User: The target is Retrovirus-related Pol polyprotein from transposon TNT 1-94, from Trichinella.

Target sequence: MDFKLQVDKLESASNWSRWKRQIQLVLRHHAVLEVATGKKVAPMAPPAGSNAENLKKHEEALKAFEKEDTLAQLILVSSMNDANVELTATSKSSAEIWQKLTAMSY

Starting minibinder: MSPALRALVDRLASNLTRFIGSDIRDYEETKAELASGNAGDPEALERRAESIAANIVSLIELLALFGELGRRLEASARQ

Folding the sequences together gives this model.
């Protein structure tokens, strides 16, 4: 099954609601919906002087978040037409892409 | 390809490369701990090693999908 063919591509406001419903199911299936919508954010840095165990736990949590965000970005970008990819290309996170698309589709 | 699109492609490729390298290091550290004989919970470490290996396979598959995205964006830039 081709990852990029799971939903019709976002074209314009005319198919935003249908696309949004479909892409949210895909993001949920891959367990990255909360990252994409901004409900899950990067873990906070531990306090200064934290022991090695806590620094390691933070590094692991940050890596996991970055993997989730990269997957969410790939899902979103793959499901948009080329014009929308260009308009959101300056975004640094999946949540930024999501916010820009939401603002544009009013 | 516009500079913004190039930067996006480069950033995602860099992320995938970094994650694969990090997971390989984590896998090797887990196997070394198992080999040391000092593991507090060897069964948990074996499950961790298998999970890391599965993640590496998944990241390689994402690399293939990313290759398709890159070709689409390059073709679009040429019109």

All structures and effects here are computed predictions, with nothing measured in a lab. What does the binder mutation F19R do in the first round?

Expert: F19R is predicted to bind far worse. Phe19, on the binder's first helix, rests against the target's Glu66, Lys67 and Thr70. The arginine variant cannot be placed reliably, so its contacts are unknown, though a positive charge beside target Lys67 may be unfavorable. The starting design remains the current lead.

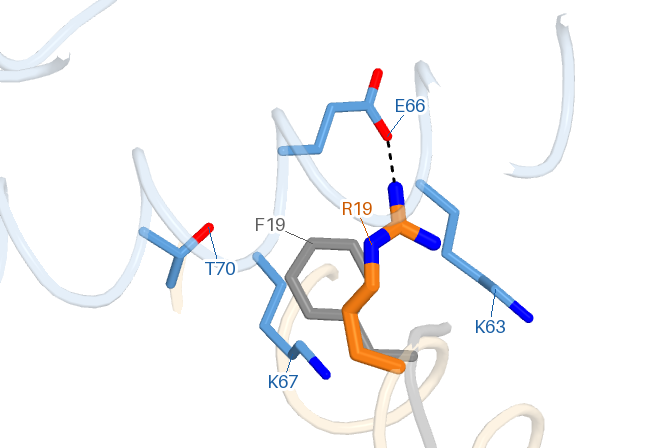
F19R with target Lys63, Glu66, Lys67 and Thr70, showing the old side chain in gray, the new one in orange and target residues in blue. Dashes in these pictures mark polar contacts in a single prediction; a bond that most other predictions lack is treated as absent in the text.

User: What about F19I at the same position?

Expert: F19I is predicted to be neutral and is not kept. Isoleucine lies against target Lys63 and Glu66, while contacts shift elsewhere: binder Asp23 loses its salt bridge to target Lys67, which binder Asn55 and Leu59 now reach. A nonpolar side chain seems sufficient here, even without a ring.

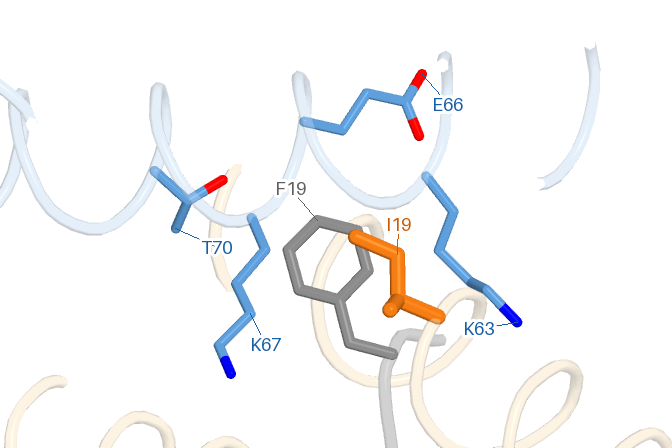
F19I beside target Lys63, Glu66, Lys67 and Thr70.

User: How does N55T fare?

Expert: N55T comes out level in the prediction, so the current lead stands. On the binder's second helix, asparagine and threonine alike only graze target Lys67.

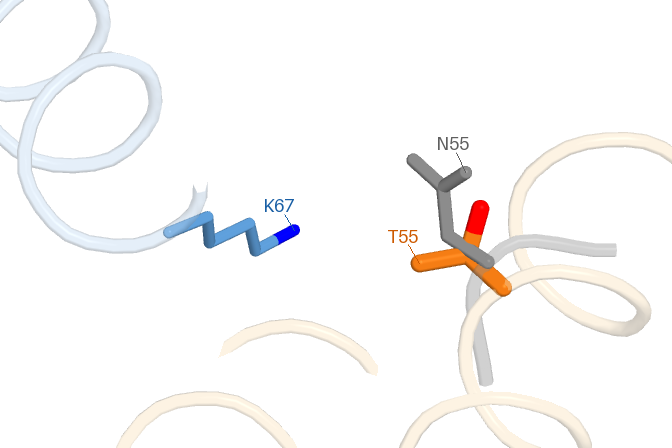
N55T near target Lys67.

User: And E29A?

Expert: The predicted effect of E29A is neutral, and it is left out. Neither glutamate nor alanine at this first-helix position makes a lasting contact with the target, which probably explains why the charge is dispensable.

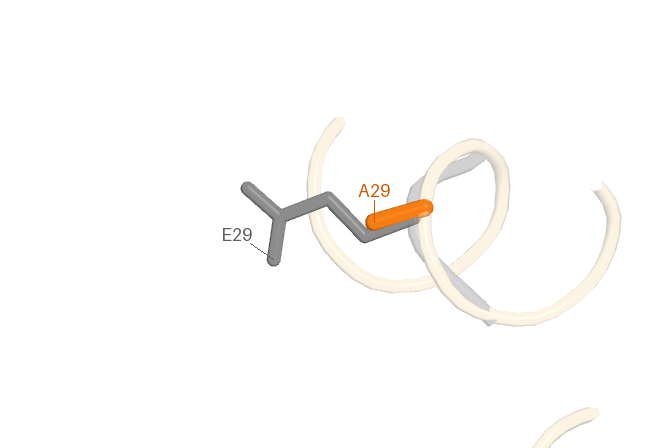
E29A, with the old binder overlaid on the new pose and no target residue close enough to draw.

User: What happens with L69I?

Expert: L69I is predicted to bind about as well as the current lead, which stays. Leu69 on the second helix sits against target Val77, whereas isoleucine only brushes target Leu74 and Ser78. Binder Leu62 and Leu65 gain packing against target Leu74, perhaps making up the difference.

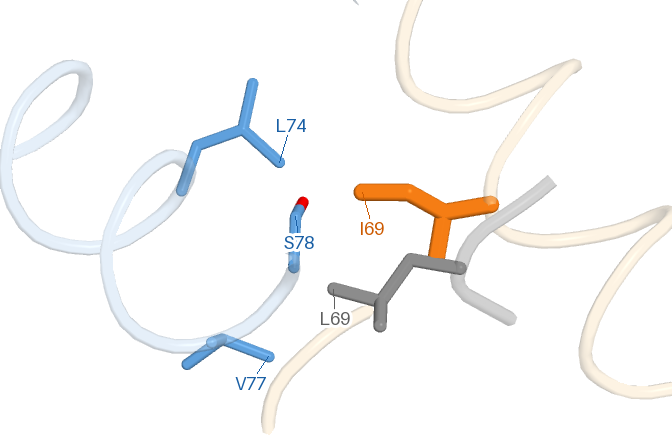
L69I among target Leu74, Val77 and Ser78.

User: What does L8R do?

Expert: L8R leaves predicted binding about the same and is not adopted. Leu8, on the first helix, lightly contacts target Gln73, Val77, Val85 and Ala89. Arginine hydrogen-bonds to the target backbone at Thr88 and Ser91 and leans on target Ala89 and Ile97. However, binder Arg11 and Asn15 lose their hydrogen bonds, so the gains and losses may cancel.

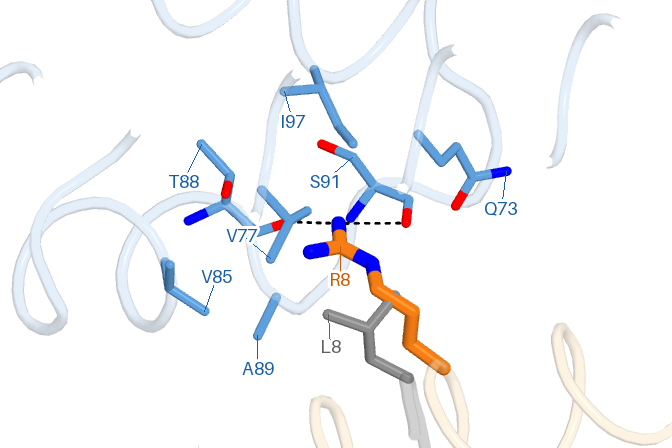
L8R with target Gln73, Val77, Val85, Thr88, Ala89, Ser91 and Ile97.

User: How does the round with L62Q go?

Expert: L62Q is predicted to bind far better and becomes the current lead. Leu62, on the second helix, contacts target Leu71. Glutamine keeps that contact and extends to target Leu74, which binder Leu65 now also meets. Its unbranched stem may fit these leucines more closely, but no new hydrogen bond to the target appears, and the contacts only partly explain so large a gain.

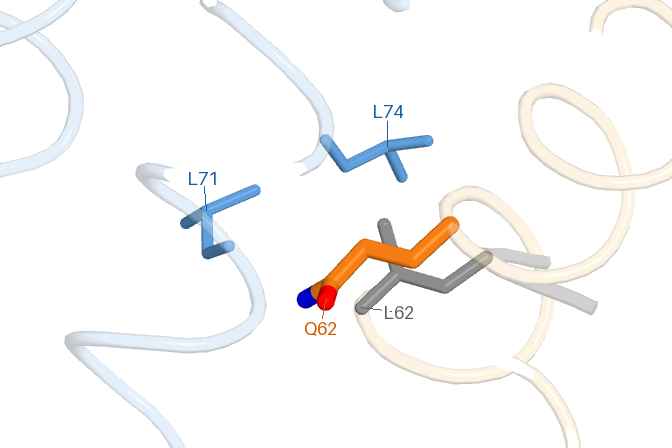
L62Q against target Leu71 and Leu74.

User: What about L65I on that design?

Expert: L65I is predicted to be neutral, so leucine stays. Leu65 on the second helix spans target Phe3 and Leu74, while isoleucine, which branches nearer the backbone, retains only Phe3. Reaching target Leu74 from here seems optional.

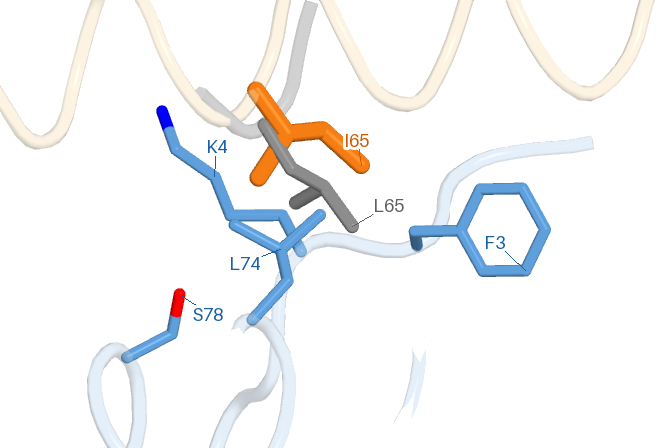
L65I with target Phe3, Lys4, Leu74 and Ser78.

User: And L8S?

Expert: L8S comes out even in the prediction and is set aside. The small serine just skims target Ala89 and Ser91, replacing leucine's similarly loose contacts. Nearby, binder Leu5 gains packing with target Val85 as binder Ala4 leaves target Ala89. With arginine and serine both tolerated, position 8 appears undemanding.

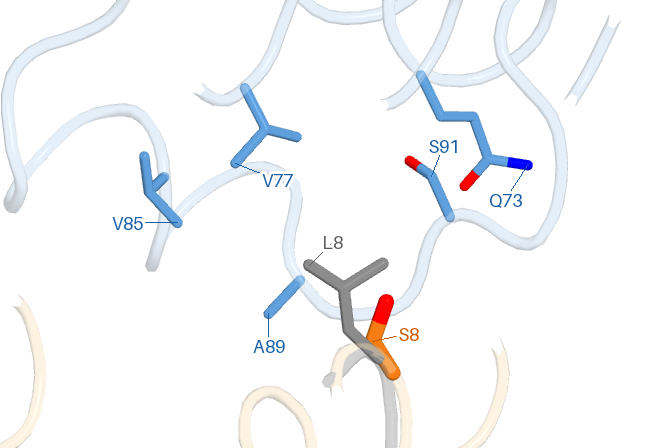
L8S near target Gln73, Val77, Val85, Ala89 and Ser91.

User: What is the effect of L65H?

Expert: L65H makes no clear difference to predicted binding, leaving the current lead in place. Histidine stays against target Phe3 and trades leucine's contact with target Leu74 for a hydrogen bond to target Ser78. Every side chain tried here reaches that phenylalanine, which may be why they fare alike.

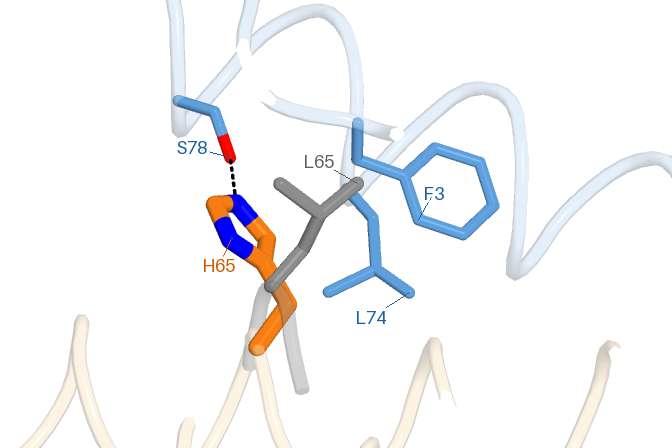
L65H beside target Phe3, Leu74 and Ser78.

User: How about D26T?

Expert: D26T is predicted to be neutral and is not carried forward. Asp26 on the first helix forms a salt bridge with target Lys63, while threonine has no consistent partner. Binder Ser22 and Asp23 also engage that lysine, possibly making the bridge redundant.

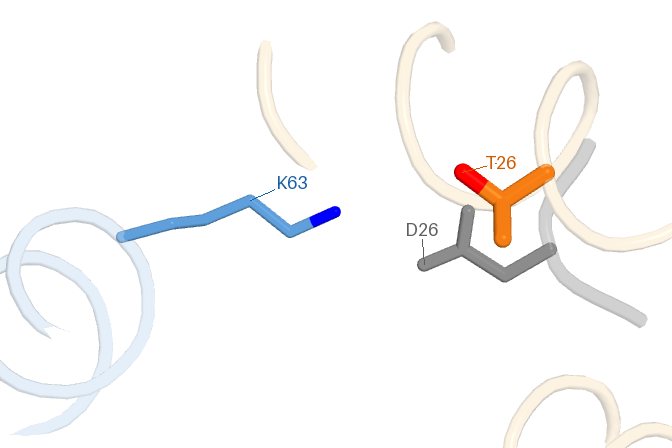
D26T near target Lys63.

User: What does N55S do?

Expert: N55S comes out ahead in the prediction, making L62Q+N55S the current lead. Where asparagine hardly reaches target Lys67, serine forms a hydrogen bond with it. The compact side chain probably places its hydroxyl well for the lysine's amino group.

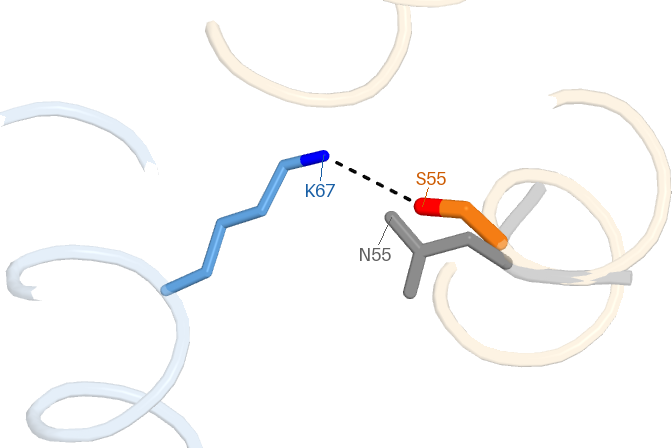
N55S beside target Lys67.

User: And E61L?

Expert: E61L is a poorer predicted binder and is dropped. Glu61 on the second helix lies against target Met1, in a loop, but leucine holds no stable contact. Binder Arg72 also loses its hydrogen bond to the backbone of target Ser78. These losses may outweigh new packing by binder Leu73 and Ser76.

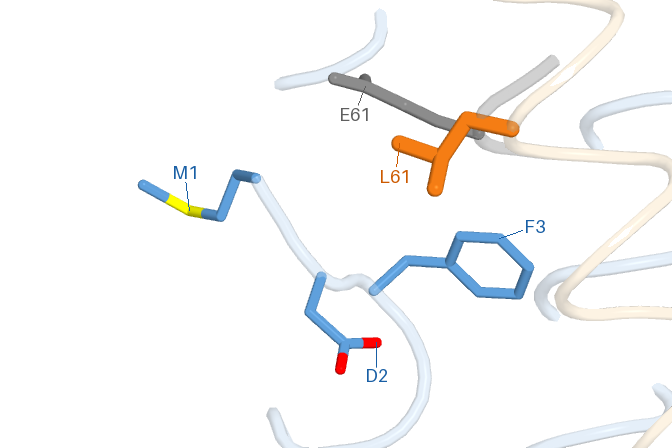
E61L with target Met1, Asp2 and Phe3.

User: How does S55T compare?

Expert: S55T is predicted to be strongly deleterious, so serine stays. Threonine also carries a hydroxyl, yet it loses the hydrogen bond to target Lys67 and only grazes it, as in the N55T round. Binder Glu61 also comes away from target Met1, and binder Arg72 from target Lys9 and Ser78. The extra methyl may misorient the hydroxyl. That would cost little against Asn55 in the starting design, which has no such bond to lose.

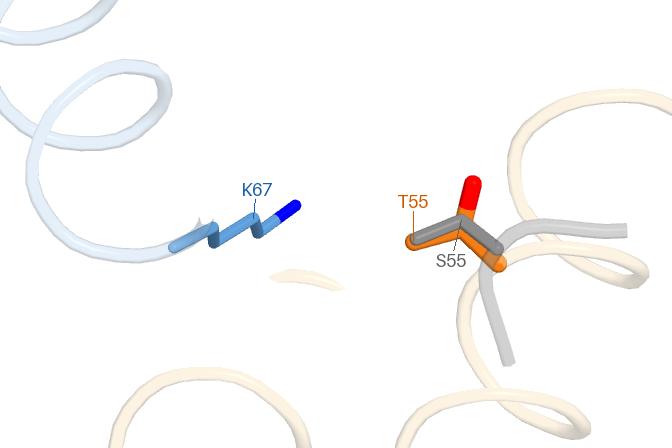
S55T next to target Lys67.

User: What happens with F66V?

Expert: The predicted effect of F66V is positive, and the current lead becomes L62Q+N55S+F66V. The bulky Phe66 on the second helix scarcely meets target Leu74, whereas valine nestles against it. Binder Leu5 and Leu73 gain packing with target Val85, though contacts with target Ala89 and Val77 are lost. A smaller nonpolar residue may let the helices settle more snugly onto the target.

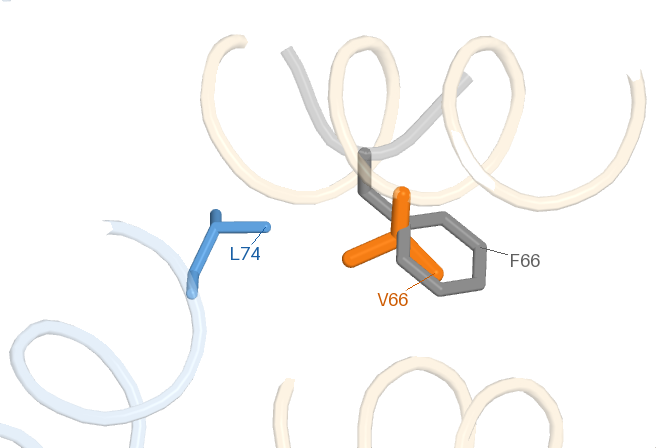
F66V against target Leu74.

User: What about R18H?

Expert: R18H is predicted to bind about equally well and is not kept. Arg18 on the first helix pairs with target Glu66, while the shorter, mostly uncharged histidine makes no persistent contact. This salt bridge apparently adds little, as is common when water competes for the charges.

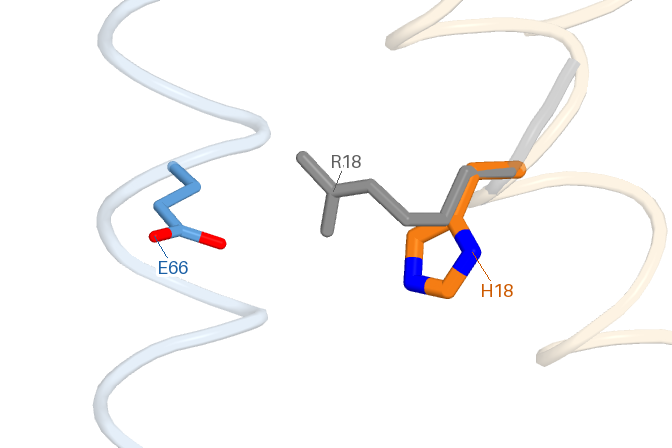
R18H near target Glu66.

User: How does E61F fare?

Expert: E61F ties with the current lead in the prediction, so glutamate remains. Phenylalanine preserves the packing with target Met1. Binder Gln62 exchanges target Phe3 for Met1, and binder Glu68 gains a salt bridge to target Lys4. Together with E61L, this suggests that reaching the methionine matters more than carrying a charge.

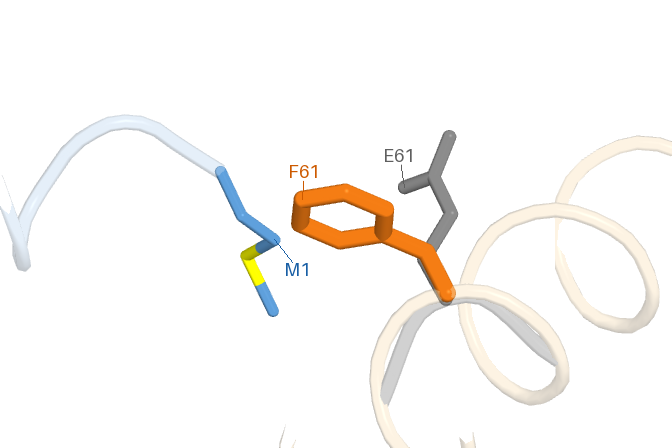
E61F beside target Met1.

User: And N15L?

Expert: N15L has a neutral predicted effect and is not adopted. Asn15 on the first helix hydrogen-bonds to target Thr70, and leucine packs against it instead, while binder Gln62 loses contact with target Phe3. Threonine offers both a hydroxyl and a methyl, so it can plausibly suit either partner.

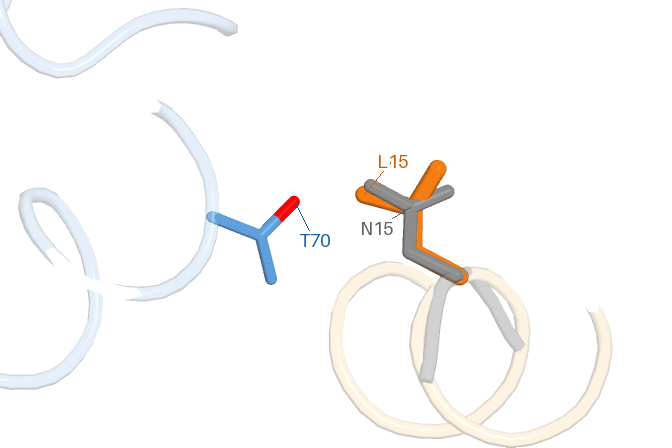
N15L against target Thr70.

User: Which design is best overall?

Expert: L62Q+N55S+F66V is the best, with a confidently modelled interface, and is predicted to bind far better than the start.

Its sequence: MSPALRALVDRLASNLTRFIGSDIRDYEETKAELASGNAGDPEALERRAESIAASIVSLIEQLALVGELGRRLEASARQ

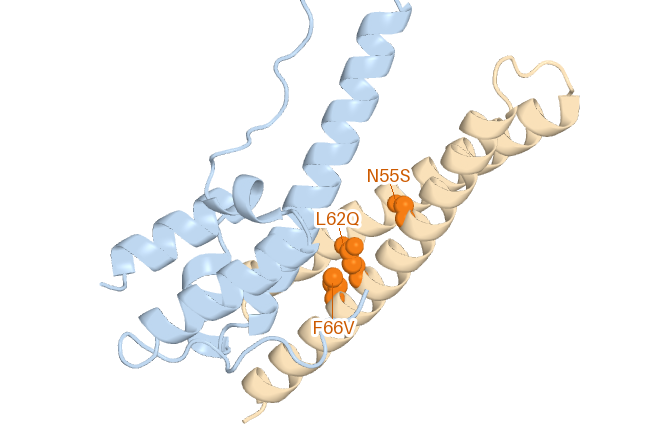
The whole final complex, with the target pale blue, the binder pale orange and the side chains of L62Q+N55S+F66V as orange spheres.

User: What does this target want from a binder?

Expert: The predictions favor a close fit along the binder's second helix: glutamine at 62 against target Phe3, Leu71 and Leu74, a compact nonpolar valine at 66 against target Leu74, and serine at 55 to hydrogen-bond with target Lys67. They also favor a side chain at 61 that reaches target Met1, as glutamate and phenylalanine do. On the first helix, they favor phenylalanine or isoleucine at 19, beside target Glu66.

In the modelled complex, binder Leu5 and Leu73 also cover target Val85, binder Asp23 pairs with target Lys63 and Lys67, and binder Arg72 with target Asp82, although no mutation tests these directly. Binder positions 8, 15, 18, 26, 29, 65 and 69 tolerate the substitutions tried. The predictions argue against arginine at 19, leucine at 61, and threonine in place of serine at 55.